Researcher: A binder for this site has to cover greasy side chains while satisfying the backbone groups and charges around them. The target is a type II toxin-antitoxin system VapC family toxin from an Actinomycetes bacterium, and the binder is a 69-residue minibinder.

Target: MVRQTLPAAREAGSATPRPAFLGLHQRGSRLTLYLDASALVKAFLSEPGSDTVLGLLEEAEPRCTSRLSFVECHASFARGQRDERVTSKEVATLIRDFARRWSDLIVVELDGRVGERAGELAHRYWLRASDAIHLASALQLAGDTPPSLRFACWDRRLWEVAGVVGFTRVPEALA

Starting binder: VIVLSAGAPDPAYRLVLRPLDGSNDNFELRLVPAPGADADDAAAEARARRLFEQLLRFFERRRRRRRRR

The predicted pose of the binder on its target:
Amino acid sequence: MVRQTLPAAREAGSATPRPAFLGLHQRGSRLTLYLDASALVKAFLSEPGSDTVLGLLEEAEPRCTSRLSFVECHASFARGQRDERVTSKEVATLIRDFARRWSDLIVVELDGRVGERAGELAHRYWLRASDAIHLASALQLAGDTPPSLRFACWDRRLWEVAGVVGFTRVPEALA
Amino acid sequence: VIVLSAGAPDPAYRLVLRPLDGSNDNFELRLVPAPGADADDAAAEARARRLFEQLLRFFERRRRRRRRR
């Protein structure tokens, strides 16, 4: 079997066919979502905000996160078991569900460029390492246009700084 | 250059975005097999192609937003 790849280049802004009419419904208008681990974990552990996250995951294209979220979510499952909030059987189910959902996420890798930017953000905004990595990862996708994606997180400091740098946030306000 | 992965514990593909002229308005997005990827895993390839198309649409929307500024 010969491995297939998409064309090597697709120039954004080249003349693309415009639909003549799509009607009034918003079929092609999907939000783009970045989730940190505090948001992503809510799809698996029942907590305040879980319904919001599950709805976002169903509607968003693409759904994005950091490679760090893999580790952070597993650490949260392990902590829930240690604290007897979930049983060993429930943790096994969480791990299987997590692997399935993870396969549908676009993952920003933690390479040297993301790491360097995260270091700068940690200094500028007094962020702990995990928050800085998430912010840098989302900025890597958004570039000069942070409102082009929604930033989902429930950690107060990261949520505040995401707003300062211009992201549209979920939730719109933290309690 | 932005390096992304199709979400899987054992990544089968990377999505590589490379600016062509030093701006975010002109870029190349490539779907590239990850090191050690199983060349015969058609399901992983199909999933990666779906995610590639979603990401391409996102970057096109992002470019249009910038130009209106």
């Amino acid at each position: 079997m010969v491995r297939q790849t998409l064309p090597a280049a697709r120039e954004a802004g080249s003349a693309t066919p415009r639909p003549a009419f799509l009607g009034l419904h918003q079929r092609g208008s999907r939000l783009t979502l970045y989730l940190d681990a505090s948001a992503l974990v809510k799809a698996f552990l029942s907590e305040p905000g879980s319904d919001t996250v599950l709805g976002l995951l169903e509607e968003a294209e693409p759904r994005c996160t950091s490679r760090l979220s893999f580790v952070e979510c597993h650490a949260s499952f392990a902590r829930g078991q240690r604290d007897e909030r979930v049983t060993s059987k429930e943790v096994a189910t969480l791990i299987r569900d997590f692997a399935r959902r993870w396969s549908d996420l676009i993952v920003v890798e933690l390479d040297g460029r993301v790491g360097e930017r995260a270091g700068e953000l940690a200094h500028r905004y007094w962020l702990r390492a995990s928050d800085a990595i998430h912010l840098a990862s989302a900025l890597q996708l958004a570039g000069d246009t942070p409102p082009s994606l929604r930033f989902a997180c429930w950690d107060r400091r990261l949520w505040e700084v995401a707003g300062v740098v211009g992201f549209t946030r979920v939730p719109e306000a933290l309690a | 250059v932005i390096v992304l992965s199709a979400g899987a514990p054992d990544p089968a593909y990377r999505l590589v975005l490379r600016p062509l002229d030093g701006s975010n308005d002109n870029f190349e997005l490539r779907l590239v097999p990850a090191p050690g990827a199983d060349a015969d895993d058609a399901a992983a390839e199909a999933r990666a192609r779906r995610l590639f198309e979603q990401l391409l649409r996102f970057f096109e929307r992002r470019r249009r937003r910038r130009r209106r500024r």

Modeller: The structures and binding outcomes are all computational estimates, and none has been measured. Each candidate is compared with the parent sequence, the best design up to that point.

Researcher: The first candidate carries V3N, A8D and F27Q. Binder V3 pairs backbones with target E109, A8 grazes target R67, W102 and S103, and F27 rests on target A12. What is the expected affinity change?

Modeller: A decrease. The binder shifts, N3 adds a hydrogen bond to target D111, and Q27 pairs backbones with target M1 and R3. These added bonds don't explain the loss.

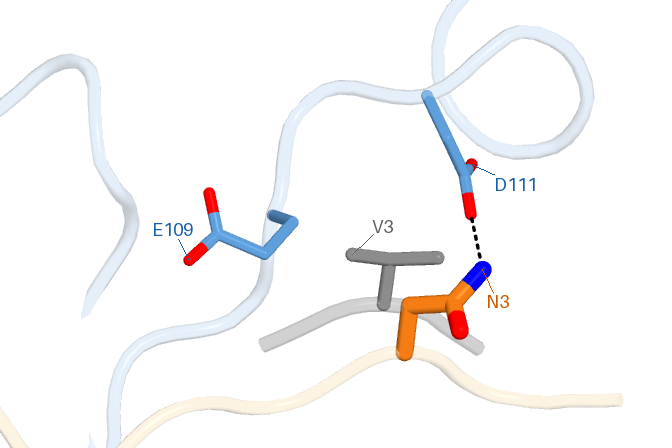
V3N near target E109 and D111, with the old side chain gray, the new one orange and target residues blue. Dashes in these pictures mark polar contacts in a single prediction; the description keeps to bonds found in a majority of the models.

Researcher: Take I2V and F58T. On the binder's first strand, I2 touches target Q140, while F58 on its helix nestles among target T32, P62, L141, S148 and L149. Do these mutations render the binder less effective?

Modeller: Yes, far less effective in the prediction, with no reliable placement on the target. Threonine probably cannot fill the aromatic ring's space, though I2V may contribute.

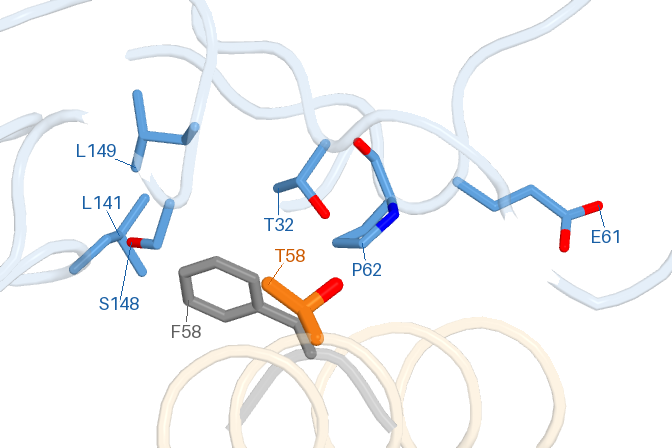
F58T laid onto the parent's pose, among target T32, P62, L141, S148 and L149.

Researcher: V3T changes the strand residue paired with target E109, and L51Q replaces a helix leucine lying against target D104 and I106. Are they expected to increase affinity?

Modeller: No; a large decrease is expected. T3 keeps the pairing and Q51 hydrogen-bonds to the backbone of target L105, but the binder moves and its R47 leaves target S103. A polar amide may be poor cover for the target's greasy I106.

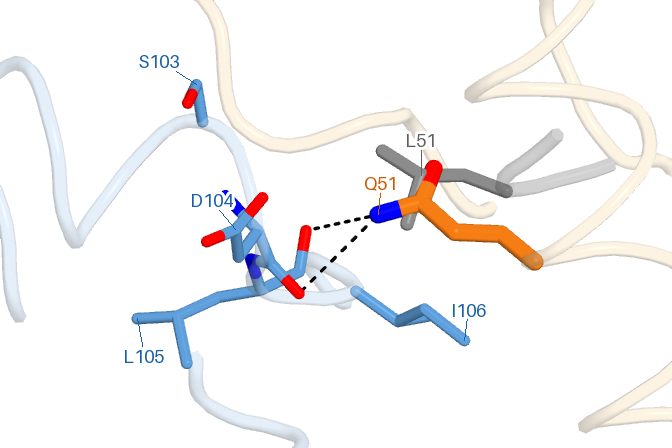
L51Q beside target D104, L105 and I106.

Researcher: Consider L4M and A8G. The binder's strand residue L4 contacts target I106, V108 and L141, and its loop residue A8 skims target R67, W102 and S103. Say whether the pair raises binding.

Modeller: It does in the model, and this becomes the parent sequence. In a shifted pose, M4 keeps target I106 and V108 but leaves L141. Flexible methionine or glycine might let the strand settle better, but the contacts show no clear cause.

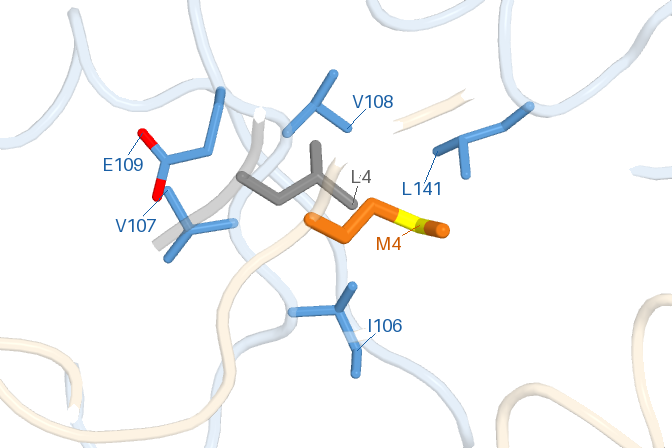
L4M beside target I106, V108 and L141.

Researcher: Now L29D, L31I, P33F and F52M. On the binder's third strand, L29 and L31 pair backbones with target R3 and T5, and P33 meets target P7. Its helix residue F52 touches target Q4. What affinity change is expected?

Modeller: A large decrease. The binder shifts and all four positions lose steady contact. Aspartate is charged and a poor strand former, so it may disrupt the pairing, although its effect isn't isolated.

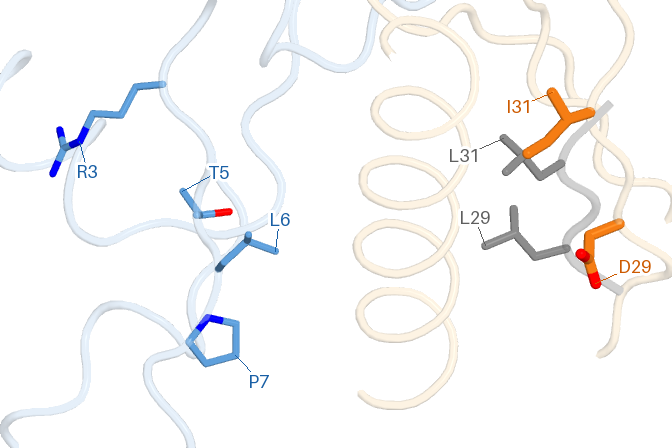
L29D and L31I with target R3, T5, L6 and P7.

Researcher: Another candidate combines L15Y, R57Q, F58N and E60I. Binder L15, R57 and E60 just brush target I106, E61 and V2 respectively, while F58 occupies the patch around target P62 and L141. Does it bind less effectively?

Modeller: Yes, predicted binding is far poorer, and no dependable pose emerges. Again a smaller polar residue replaces binder F58, suggesting that the patch needs a large hydrophobic group, though other mutations accompany both replacements.

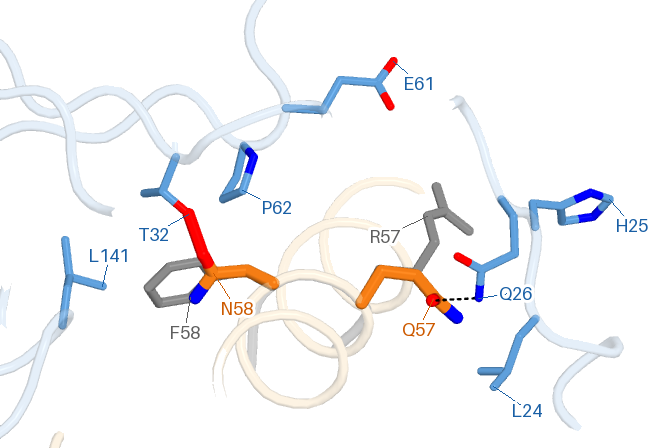
F58N and R57Q with target T32, E61, P62 and L141.

Researcher: S23D and N24D alter a binder loop, where S23 has no lasting contact and N24 hydrogen-bonds to target D144. Is an increase in affinity expected?

Modeller: No; essentially no change is expected, so the parent sequence stays. That bond disappears, but binder R49 bonds to the backbone of target P7 and binder R63 meets target V2, perhaps compensating.

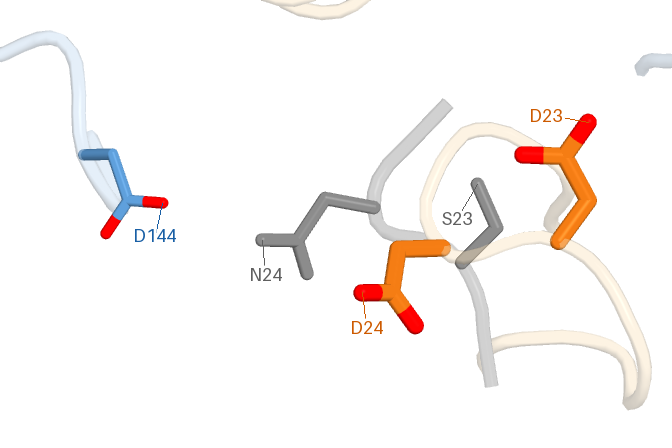
S23D and N24D with target D144.

Researcher: Take G8A, P11S and Q54R. Binder G8 grazes target W102 and S103, P11 grazes target R67, and Q54 lies against target E61 and P62. Say whether these raise binding.

Modeller: They don't; they sharply lower predicted binding and leave the pose uncertain. The starting binder accommodates alanine at position 8, so the other mutations seem likelier causes, but no contacts settle it.

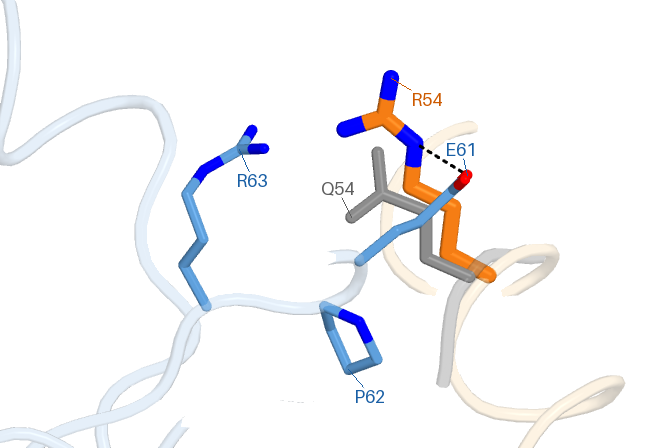
Q54R with target E61, P62 and R63.

Researcher: Next are I2L, Y13W and N24E. Binder I2 touches target Q140, Y13 on the second strand has no steady partner, and N24 bonds to target D144. What is the expected change in affinity?

Modeller: An increase, and all three enter the parent sequence. L2 reaches target L141 as well as Q140, and W13 brushes target P7. The extra hydrophobic contact plausibly outweighs placing E24 near the target's similarly negative D144.

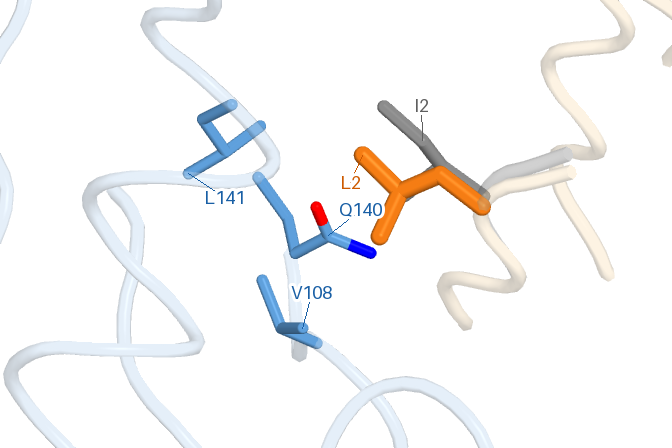
I2L beside target V108, Q140 and L141.

Researcher: Consider S5D and P11F. Binder S5 pairs backbones with target V107 and hydrogen-bonds to target E109, while P11 leans on target R67. Do they make the binder less effective?

Modeller: Yes, much less effective, as modelled. D5 keeps the pairing and gains a salt bridge with target R67, and F11 contacts target R67 and W102. However, D5 sets a negative charge beside target E109, and trading a hydrogen bond for repulsion may outweigh those gains.

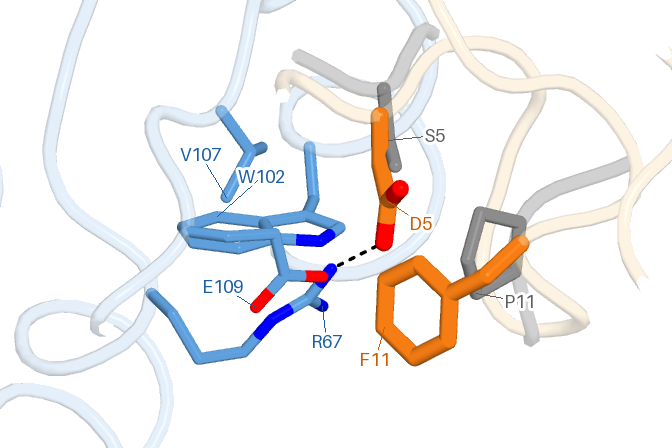
S5D and P11F with target R67, W102, V107 and E109.

Researcher: E24Q removes the binder's charge near target D144, and E45K reverses a helix charge with no steady target contact. Are they expected to increase affinity?

Modeller: No; it is expected to stay about level, and neither is kept. Q24 only skims target G143 and D144, and binder R61 picks up target R30. The repulsion at this loop probably costs little.

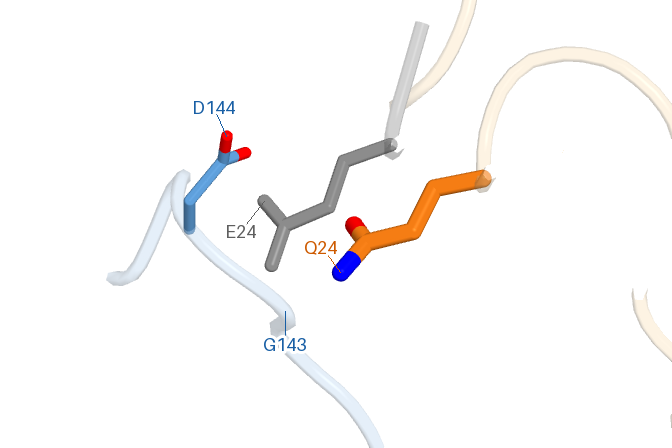
E24Q near target G143 and D144.

Researcher: R47L and Q54L put leucines on the binder's helix, where R47 contacts target S103 and Q54 contacts target E61 and P62. Say whether that raises binding.

Modeller: It doesn't; computed binding falls steeply, without a trustworthy pose. One or both positions may need a polar side chain, but this candidate can't distinguish them.

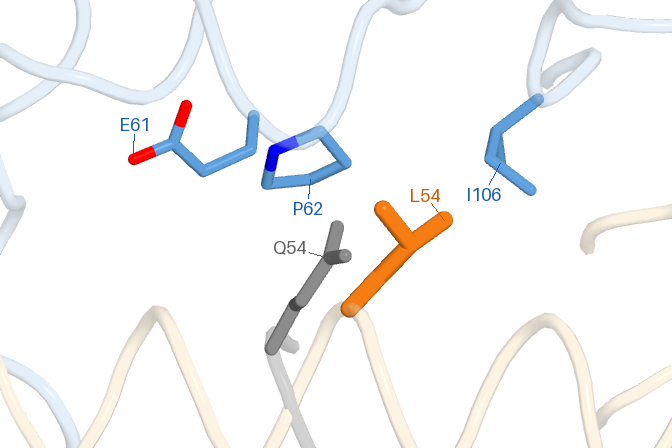
Q54L with target E61, P62 and I106.

Researcher: Now pair P11S with Q54L. In the parent sequence, P11 rests on target R67, and Q54 on target E61 and P62. What affinity change is expected?

Modeller: None to speak of, so the parent sequence stands. S11 hydrogen-bonds to target R67 and L54 keeps both neighbours, though binder R57 loses its salt bridge to target E61. This tolerance points toward R47L and Q54R in the earlier losses, assuming the mutations act independently.

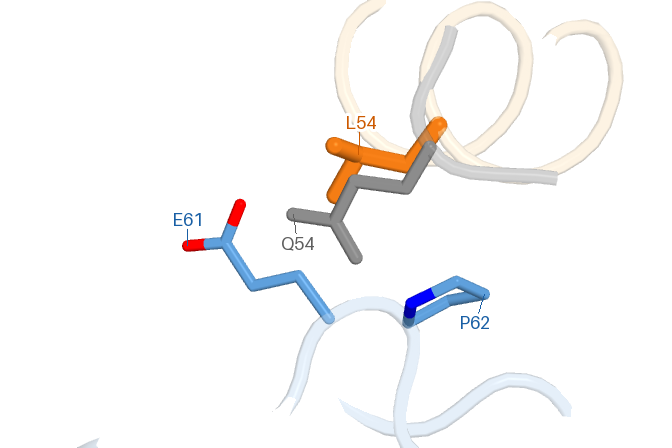
Q54L beside target E61 and P62.

Researcher: Take V1Y, E28P, F52Y and R62S. Binder V1 grazes target R113, E28 has no steady partner, and F52 touches target Q4. Binder R62 bonds to the backbone of target L141 and lies against A142. Is this candidate less effective at binding?

Modeller: Yes, it is predicted to be far less effective. The binder shifts, Y52 loses target Q4, and S62 merely brushes target T145 and S148. Serine seems too short to replace arginine's bond, and proline may distort the third strand.

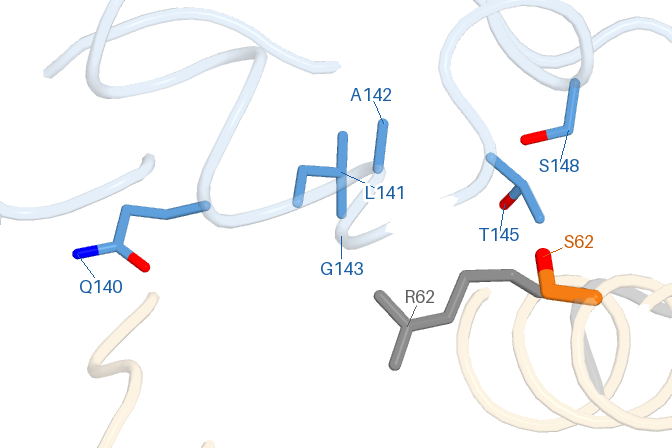
R62S with target L141, A142, T145 and S148.

Researcher: Consider A6P, L17Y, E53R and R65A. Binder A6 skims target L105, L17 has no lasting contact, E53 skims target Q4, and R65 touches target S148. Is affinity expected to increase?

Modeller: Yes, an increase is expected, and all four are kept. P6 grazes target L105 and V107, and the others make no steady contact. Elsewhere, binder R50 gains a salt bridge with target D104, and binder R61 bonds to the backbones of target R30 and E61. The benefit looks indirect and can't be assigned to one mutation.

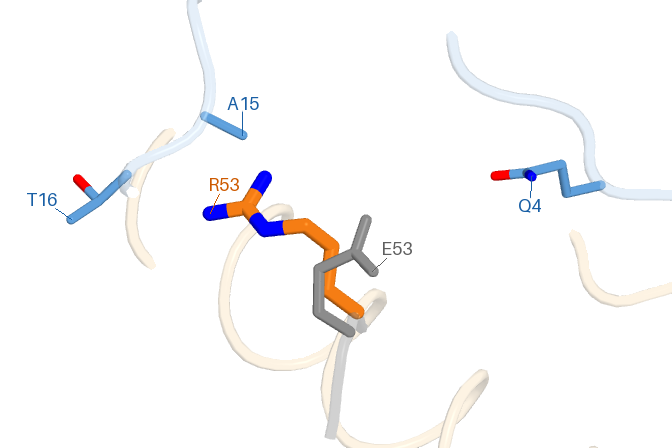
E53R with target Q4, A15 and T16.

Researcher: Which design comes out best overall?

Modeller: That one, with predicted binding far better than the start's. It carries I2L, L4M, A6P, A8G, Y13W, L17Y, N24E, E53R and R65A.

Final binder: VLVMSPGGPDPAWRLVYRPLDGSEDNFELRLVPAPGADADDAAAEARARRLFRQLLRFFERRRRARRRR

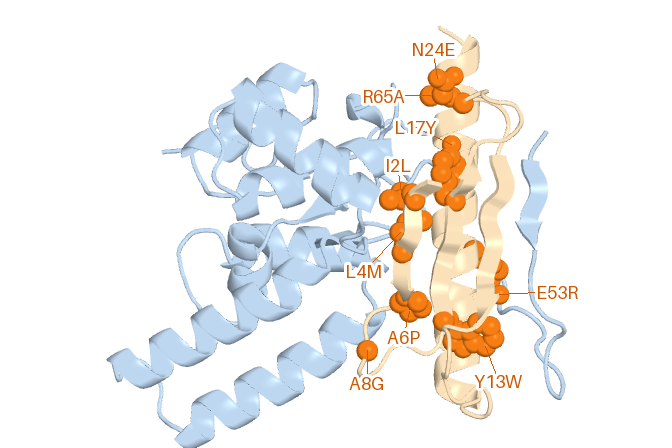
The final complex, with the target pale blue, the binder pale orange and side chains that differ from the start as orange spheres.

Researcher: What does this target want from a binder?

Modeller: The predictions favor backbone pairing in two places: binder V3, S5 and G7 along target E109, V107 and L105, and binder F27, L29 and L31 along target M1, R3 and T5. They also favor hydrophobic cover, with binder L2 against target L141, M4 and L51 over target I106, and the ring of binder F58 among target T32, P62 and L141.

Around that core, they favor a small neutral hydrogen-bonding residue at binder position 5 and long arginines on the helix. Binder R50, R57 and R66 meet target D104, E61 and D144, binder R61 and R62 reach the target's backbone, and binder R47 rests on target S103. Loop position 24 appears tolerant.

Since the mutations come in groups, the warnings are inferences. The predictions argue against polar replacements at binder positions 51 and 58, an acid beside target E109, aspartate or proline in the paired stretch of the third strand, arginine at binder position 54, and shortening binder R47 or R62.